Nanobody replacements against a putative plant serine/threonine protein kinase

A cysteine on a short helix marked this site, flanked by loops and a short strand rich in nonpolar side chains. The target was a putative non-specific serine/threonine protein kinase from Pentapetalae, possibly just one domain of it, and the binder was a nanobody. All structures and binding outcomes here were computed rather than measured.

Target sequence: MERITWFFMIVYYYCCMASLTMAAQTNISTDQSALLALKSCITHDPQNKILSNWSTTTQVCNWAGVTCGAGHHRVTDLNISNFGLVGTIAPELGNLSFLVNMDFTNNNFHGSLPQELSRLRQLKFICFRLNRLMGIIPSWLGSLSKLQTINLRGNKFSGSIPTAMCNLSVLQVINLGYNQLSGTLRT

Starting nanobody: QVQLVESGGGLVQAGGSLRLSCAASGRGYRIYLAGWFRQAPGKERDIVAAIYASSGRAYYADSVKGRFTISRDNAKNTVYLQMNSLKPEDTAVYYCNAFLQNLETGVLILSWGQGTQVTVSS

Predicted complex (target, then binder):
Amino acid sequence: MERITWFFMIVYYYCCMASLTMAAQTNISTDQSALLALKSCITHDPQNKILSNWSTTTQVCNWAGVTCGAGHHRVTDLNISNFGLVGTIAPELGNLSFLVNMDFTNNNFHGSLPQELSRLRQLKFICFRLNRLMGIIPSWLGSLSKLQTINLRGNKFSGSIPTAMCNLSVLQVINLGYNQLSGTLRT
Amino acid sequence: QVQLVESGGGLVQAGGSLRLSCAASGRGYRIYLAGWFRQAPGKERDIVAAIYASSGRAYYADSVKGRFTISRDNAKNTVYLQMNSLKPEDTAVYYCNAFLQNLETGVLILSWGQGTQVTVSS
Repeated sequence: MERITWFFMIVYYYCCMASLTMAAQTNISTDQSALLALKSCITHDPQNKILSNWSTTTQVCNWAGVTCGAGHHRVTDLNISNFGLVGTIAPELGNLSFLVNMDFTNNNFHGSLPQELSRLRQLKFICFRLNRLMGIIPSWLGSLSKLQTINLRGNKFSGSIPTAMCNLSVLQVINLGYNQLSGTLRT
Repeated sequence: QVQLVESGGGLVQAGGSLRLSCAASGRGYRIYLAGWFRQAPGKERDIVAAIYASSGRAYYADSVKGRFTISRDNAKNTVYLQMNSLKPEDTAVYYCNAFLQNLETGVLILSWGQGTQVTVSS
């Protein structure tokens, strides 16, 4: 066996294994990091639902507002509604690749919806009702093909519904009332 | 529940014209934003045109610009697609959809028509 041939085979094998391990699948620690990033974007938590509860000393699936899927044990539901939170929507939430339901109703979240949420391909339900969110309704919502319900009522969104939203073939309900949108969307 | 009813499809020779209609049935709803889509055999469904009912502002796919015109009649709660200078490549099932606003609640639903066949012979 030639030493040069052995060397190339070993280097090739190691490079392939390194590439495979570098491309390792996500797990619950990925979800934990995304949720801790959201925790870091919260400036006020008057009910101590997140700042005291979301700790690396406890399991993510037992965190307040967090529900995991029975089979794969990844975060599928994030319901932090009515916590009175003040903060922004962390872009890292786009790494919750199993997320189906997102409910941030009745908080004081401000800023815009981050583009990274376009990665949430499993989303069926998005609710940001009664917050301080602003900006345009983003066109990337139209790429989330599983969306059934979108509730953005009671924010400061502006502009109009982007035409990309016509691509949402399974969308049942969208509530955009009490925003700054054009085209007679009151009530 | 409100329904979208499409009409106007059929067979036409290349260079000909067709006008598609999409009417929202059901009281208490109005079109906010409507679109026309098409799906040829073995291909994905693609947007063709869209229109905002209030302003009349329209969007067109590059493949149909200058040949197709989307319009609306808000009194009839209807959207139209005028298709001129038709080519065999325009052969597809054409679908309309619309964001329909419930005038009582303000909630929007997205509804789809059943599709209408357009066939352009050479």

Numbering runs sequentially along each chain, without an antibody scheme; every residue cited above 150 is the target's, and the rest are the nanobody's. Each mutant was made from and compared with the baseline, the best design up to that point.

The first mutant had tryptophan in place of Phe99, a CDR3 residue that lay against the target's Met165, Cys166, Leu171 and Ile174. Predicted affinity was lower. No reliable pose emerged, and the larger ring may have overfilled this nonpolar patch between helix and strand.

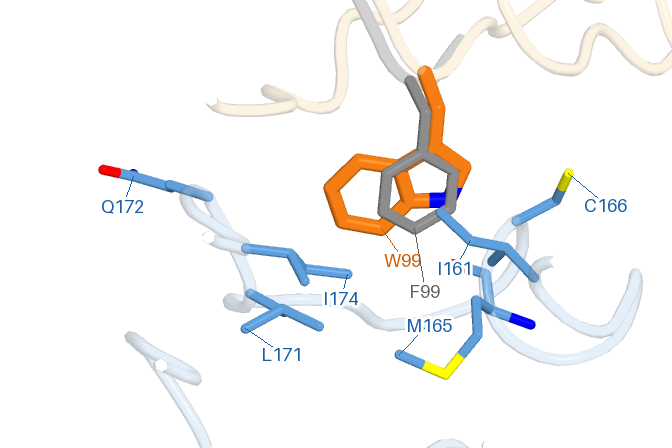
Tryptophan in place of Phe99 near target Met165, Cys166, Leu171 and Ile174, with the old side chain gray, the new one orange and target residues blue. Only one of the repeated predictions is pictured each time, with dashes for its possible hydrogen bonds; some don't hold up in repeat predictions, and the text doesn't count them.

The next combined glutamate in place of Tyr52 with glutamine in place of Gly106. In CDR2, Tyr52 had covered Ser160 and Thr163 and hydrogen bonded to the Ile161 backbone, while the Gly106 backbone in CDR3 bonded to Thr187. The mutant ranked lower. Its placement was uncertain, and either trading a ring for a charge or losing glycine's flexibility could have been responsible.

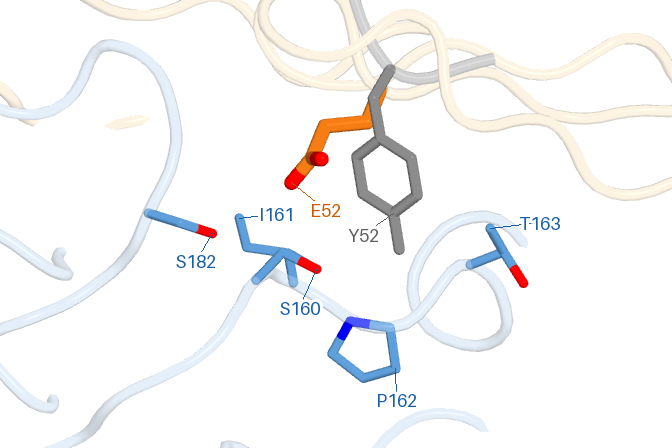
Glutamate in place of Tyr52, near target Ser160, Ile161 and Thr163.

Leucine in place of Gly35 added a side chain at a CDR1 position with no consistent target contact. Predicted affinity was about the same, and the baseline stayed. The leucine reached Thr163 and Cys166, but the nanobody's Ala50 and Phe37 lost their respective contacts with those residues, so it apparently just displaced its neighbors.

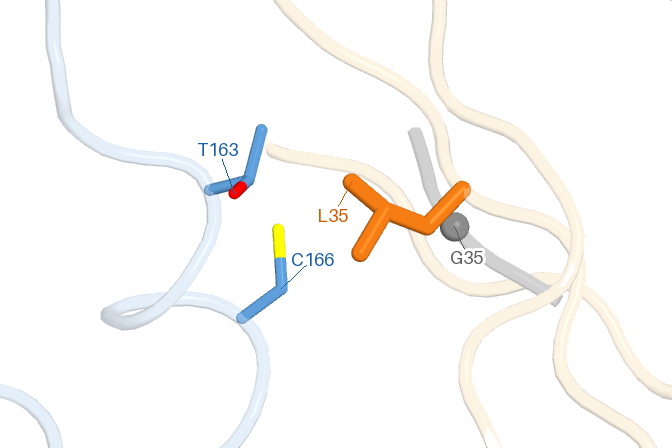
Leucine in place of Gly35, beside target Thr163 and Cys166.

Tryptophan in place of Leu33 enlarged a CDR1 residue nestled against Ile161, Thr163 and Cys166. This mutant ranked far lower. The complex could not be modelled with confidence, perhaps because the space beside the helix was too tight for a double ring.

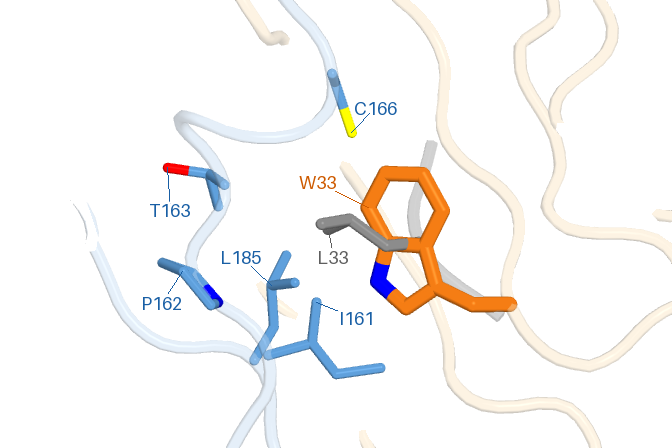
Tryptophan in place of Leu33, near target Ile161, Thr163 and Cys166.

Proline in place of Leu33 altered the same contact, alongside asparagine in place of Glu104, a CDR3 residue with no regular partner. Predicted affinity was far lower, again without a dependable pose. Proline shortens the side chain and removes a backbone hydrogen bond donor, making it the likelier cause, though it was not tested alone.

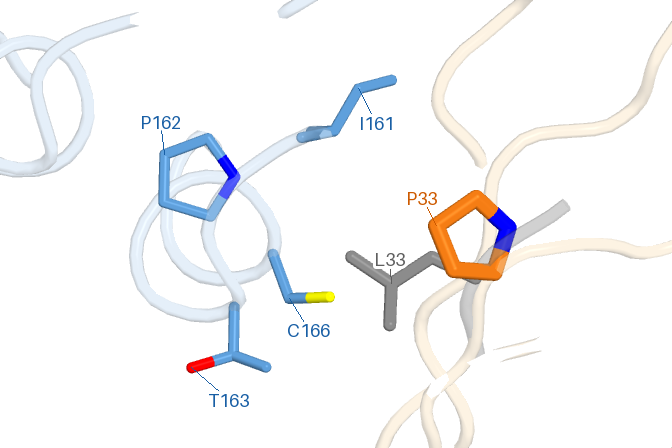
Proline in place of Leu33, laid onto the earlier design's pose near target Ile161, Thr163 and Cys166.

Another mutant carried valine in place of Gln101, which rested on Leu185, and threonine in place of Ile109, which grazed Gln172. It ranked about level with the baseline and was not kept. Both new CDR3 residues retained those contacts, and the nanobody's Leu108 also reached Ile161. Neither original side chain appeared essential.

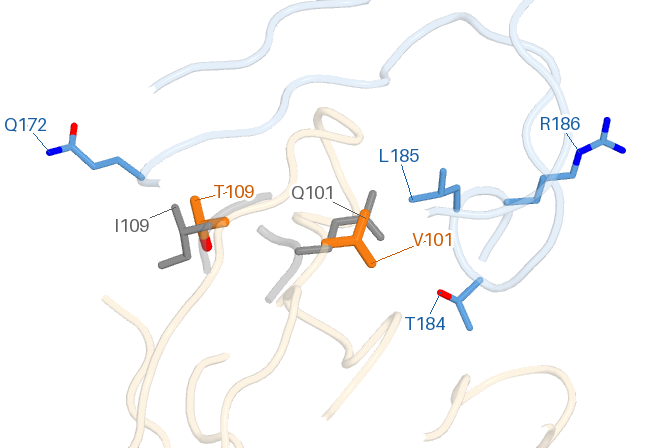
Valine in place of Gln101 and threonine in place of Ile109, near target Leu185 and Gln172.

Glutamine in place of Tyr32 came with alanine in place of Phe99. The CDR1 tyrosine had leaned on Ile161 and Leu185 and hydrogen bonded to the Ser182 backbone, while Phe99 filled the patch between helix and strand. The pair ranked far lower. No convincing pose remained, plausibly because both rings had covered nonpolar surface, but their separate roles were unresolved.

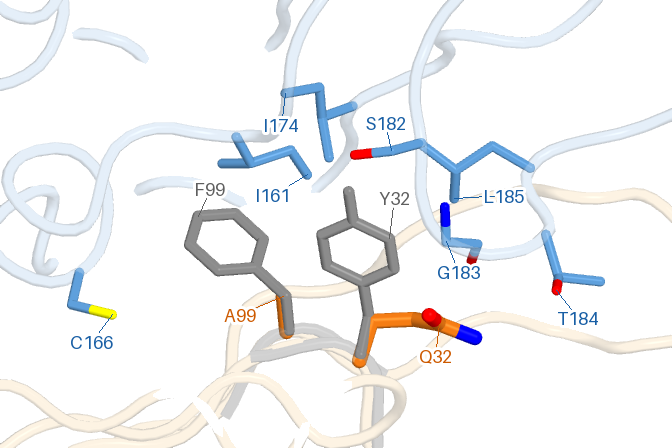
Glutamine in place of Tyr32 and alanine in place of Phe99, laid onto the earlier design's pose near target Ile161, Cys166, Ile174 and Leu185.

Phenylalanine in place of Tyr32 kept the ring that met Ile161 and Leu185 and removed only the hydroxyl. Predicted affinity was lower. The pose was uncertain here too, suggesting that the hydroxyl's bond to the Ser182 backbone helped seat the nanobody.

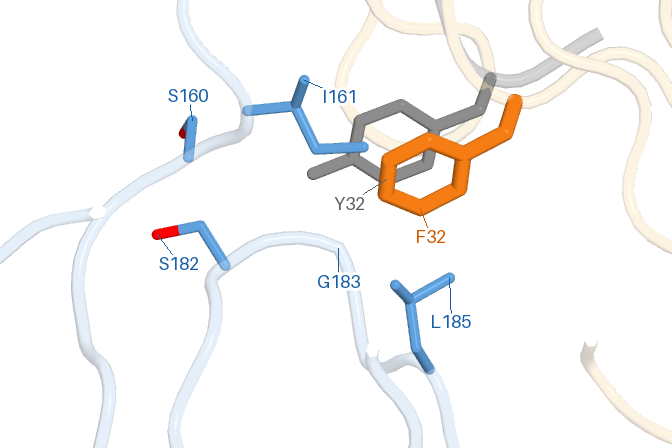
Phenylalanine in place of Tyr32, near target Ile161, Ser182 and Leu185.

Tyrosine in place of Ser54 enlarged a CDR2 residue that only brushed Gly183. The mutant ranked higher and became the baseline. Tyr54 hydrogen bonded to Ser160 and lay over Ser182 and Gly183; elsewhere, the nanobody's Arg30 bonded to the Gly183 backbone and its Tyr59 met Thr163. These small loop residues probably left room for a flat ring with a polar tip.

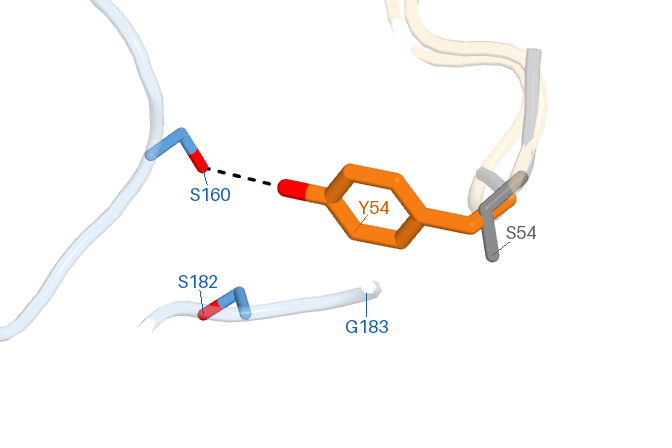
Tyrosine in place of Ser54, beside target Ser160, Ser182 and Gly183.

Valine in place of Leu33, the contact with Ile161 and the helix, was paired with phenylalanine in place of Leu110, a CDR3 residue touching Leu168 and Leu171. Predicted affinity was lower. Phe110 met Cys166 and Leu171 and made a backbone bond with Gln172, and the nanobody's Trp112 bonded to Ser169. However, Val33 only skimmed Thr163, and hydrogen bonds from Arg30 to Gly183 and Tyr32 to Ile161 disappeared. Valine's shorter reach may have outweighed the gains.

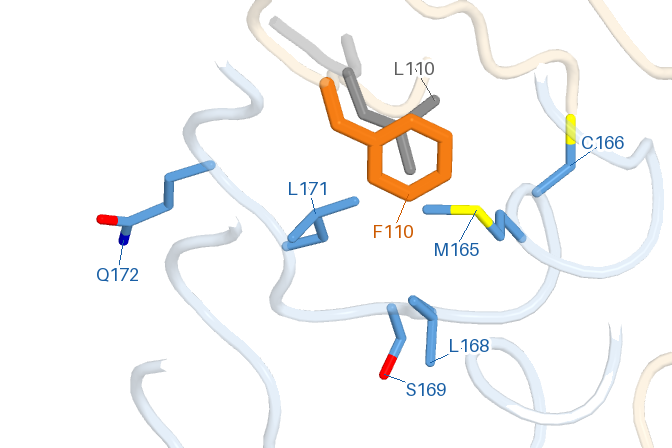
Phenylalanine in place of Leu110, near target Cys166, Leu168, Leu171 and Gln172.

Next came asparagine in place of Arg30, the CDR1 partner of the Gly183 backbone, and leucine in place of Phe99, which now also touched Ile161. The ranking was essentially unchanged, so the baseline stood. Asn30 found no lasting partner, Leu99 kept only Ile174, and the nanobody's Asn97 settled against Cys166. The lost contacts leave this result hard to explain, but Arg30's bond seemed dispensable and leucine tolerable.

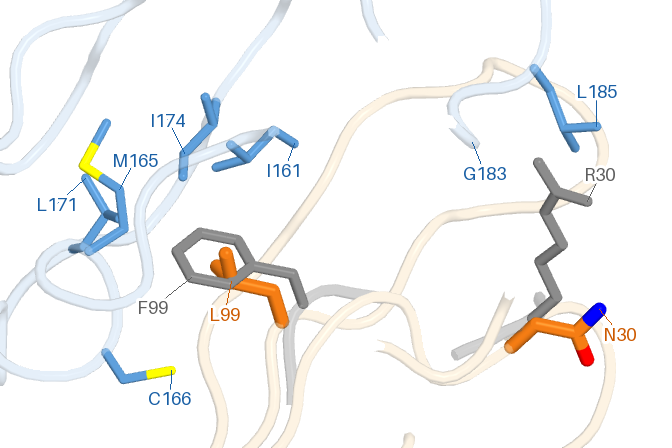
Leucine in place of Phe99 and asparagine in place of Arg30, near target Cys166, Ile174 and Gly183.

Histidine in place of Phe99 changed that same nonpolar contact, together with isoleucine in place of Val107, a CDR3 residue loosely adjoining Val173, Ile174 and Asn175. This mutant ranked lower. His99 touched only Met165, bonding to its backbone, and Ile107 met Asn175. The nanobody's Thr105 and Trp112 gained hydrogen bonds, while Tyr32 lost its bond to Ile161. Since leucine had been tolerated at 99 with similarly sparse contact, histidine's polarity was a plausible cause.

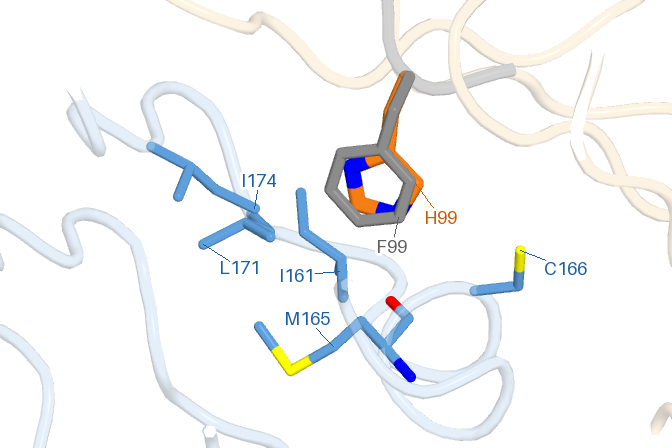
Histidine in place of Phe99, near target Ile161, Met165, Cys166 and Ile174.

Phenylalanine in place of Val107, at that loose strand contact, accompanied valine in place of Leu108, which touched Ile174 and Leu176 and paired backbone to backbone with Ile174. Predicted affinity was higher, and both replacements entered the baseline. Phe107 lay across Val173 and Asn175, and Val108 kept its packing and backbone bond with Ile174, though the bonds from Arg30 to Gly183 and Tyr32 to Ile161 were lost. Better coverage of the strand and valine's preference for extended backbones could each have contributed.

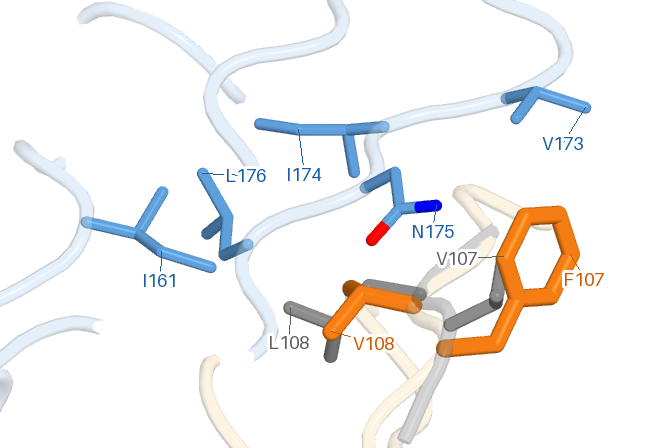
Phenylalanine in place of Val107 and valine in place of Leu108, along target Val173, Ile174, Asn175 and Leu176.

Tryptophan in place of Asn97 and proline in place of Gln101 replaced CDR3 residues then hydrogen bonded to the backbones of Cys166 and Leu185, respectively. The mutant ranked higher and was carried forward. Trp97 now pressed on Cys166 and Pro101 on Leu185. The nanobody's Ile47 gained Cys166 and Tyr32 gained Ser160, while Leu33 lost Cys166 and Phe99 lost Leu171. Burying the cysteine or stiffening the loop may have helped; neither replacement was isolated.

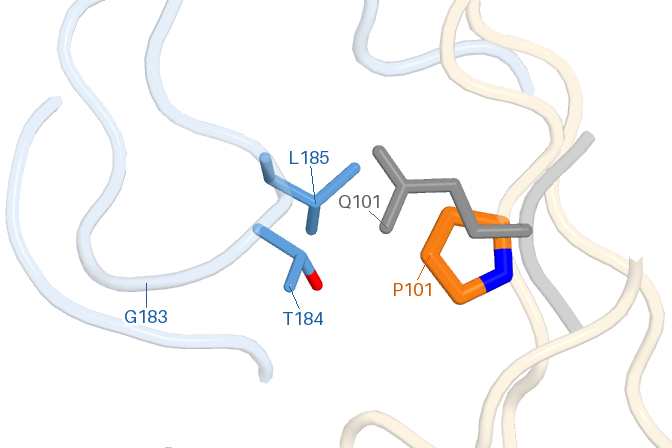
Proline in place of Gln101, near target Gly183, Thr184 and Leu185.

Isoleucine in place of Tyr54 and serine in place of Phe107 removed the rings lying over the Ser182 loop and the strand, along with the tyrosine's bond to Ser160. Predicted affinity was far lower. No trustworthy pose was found, consistent with one or both rings supporting the interface.

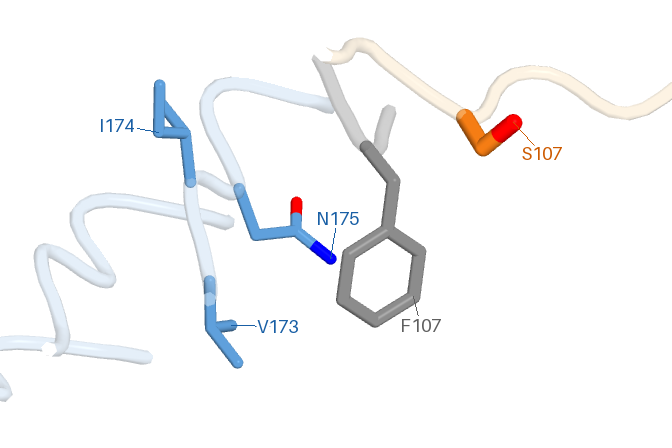
Serine in place of Phe107, laid onto the earlier design's pose near target Val173, Ile174 and Asn175.

Tryptophan in place of Phe107, which covered Val173 and Asn175, was combined with methionine in place of Leu110, by then resting on Cys166. The mutant ranked far lower. Trp107 kept the strand contacts and added Ile174, Met110 still touched Cys166, and the nanobody's Tyr32 lost Ser160. These modest shifts did not explain so large a drop.

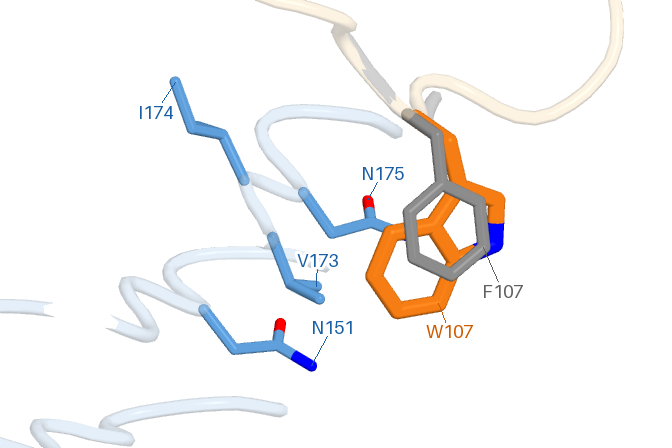
Tryptophan in place of Phe107, near target Val173, Ile174 and Asn175.

The best design therefore carried Tyr54, Trp97, Pro101, Phe107 and Val108. It ranked far higher than the start, with a confidently predicted interface.

Final nanobody: QVQLVESGGGLVQAGGSLRLSCAASGRGYRIYLAGWFRQAPGKERDIVAAIYAYSGRAYYADSVKGRFTISRDNAKNTVYLQMNSLKPEDTAVYYCWAFLPNLETGFVILSWGQGTQVTVSS

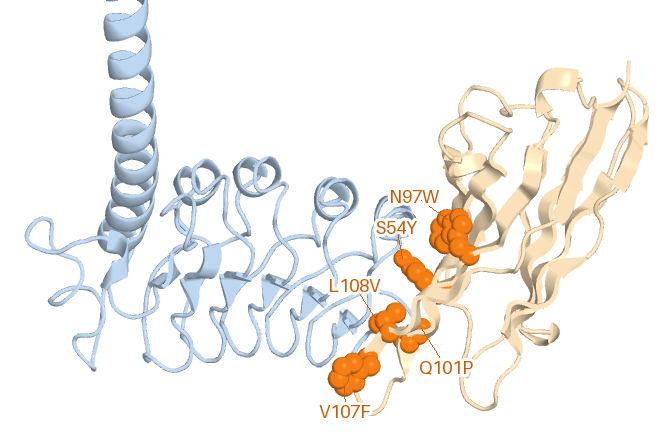
The whole final complex, with the target pale blue, the nanobody pale orange and side chains that differ from the start as orange spheres.

Overall, the predictions favored nonpolar cover around the target's Ile161, Cys166 and Ile174: leucine at nanobody position 33, phenylalanine at 99 (with leucine tolerated), and tryptophan at 97, introduced alongside proline at 101 against Leu185. The loops around Ser160 and Ser182 suited tyrosines at 32, 52 and 54, each offering a ring and a hydrogen bond, with the clearest evidence at 32 and 54. The strand suited phenylalanine at 107 paired with valine at 108, whose backbone bonded to Ile174. The predictions argued against tryptophan at 33 or 99 and against removing the hydroxyl at 32. Less certainly, since these came in pairs, they disfavored shortening residue 33, making 99 tiny or polar, charging 52, stripping the rings from 54 and 107, and combining tryptophan at 107 with methionine at 110.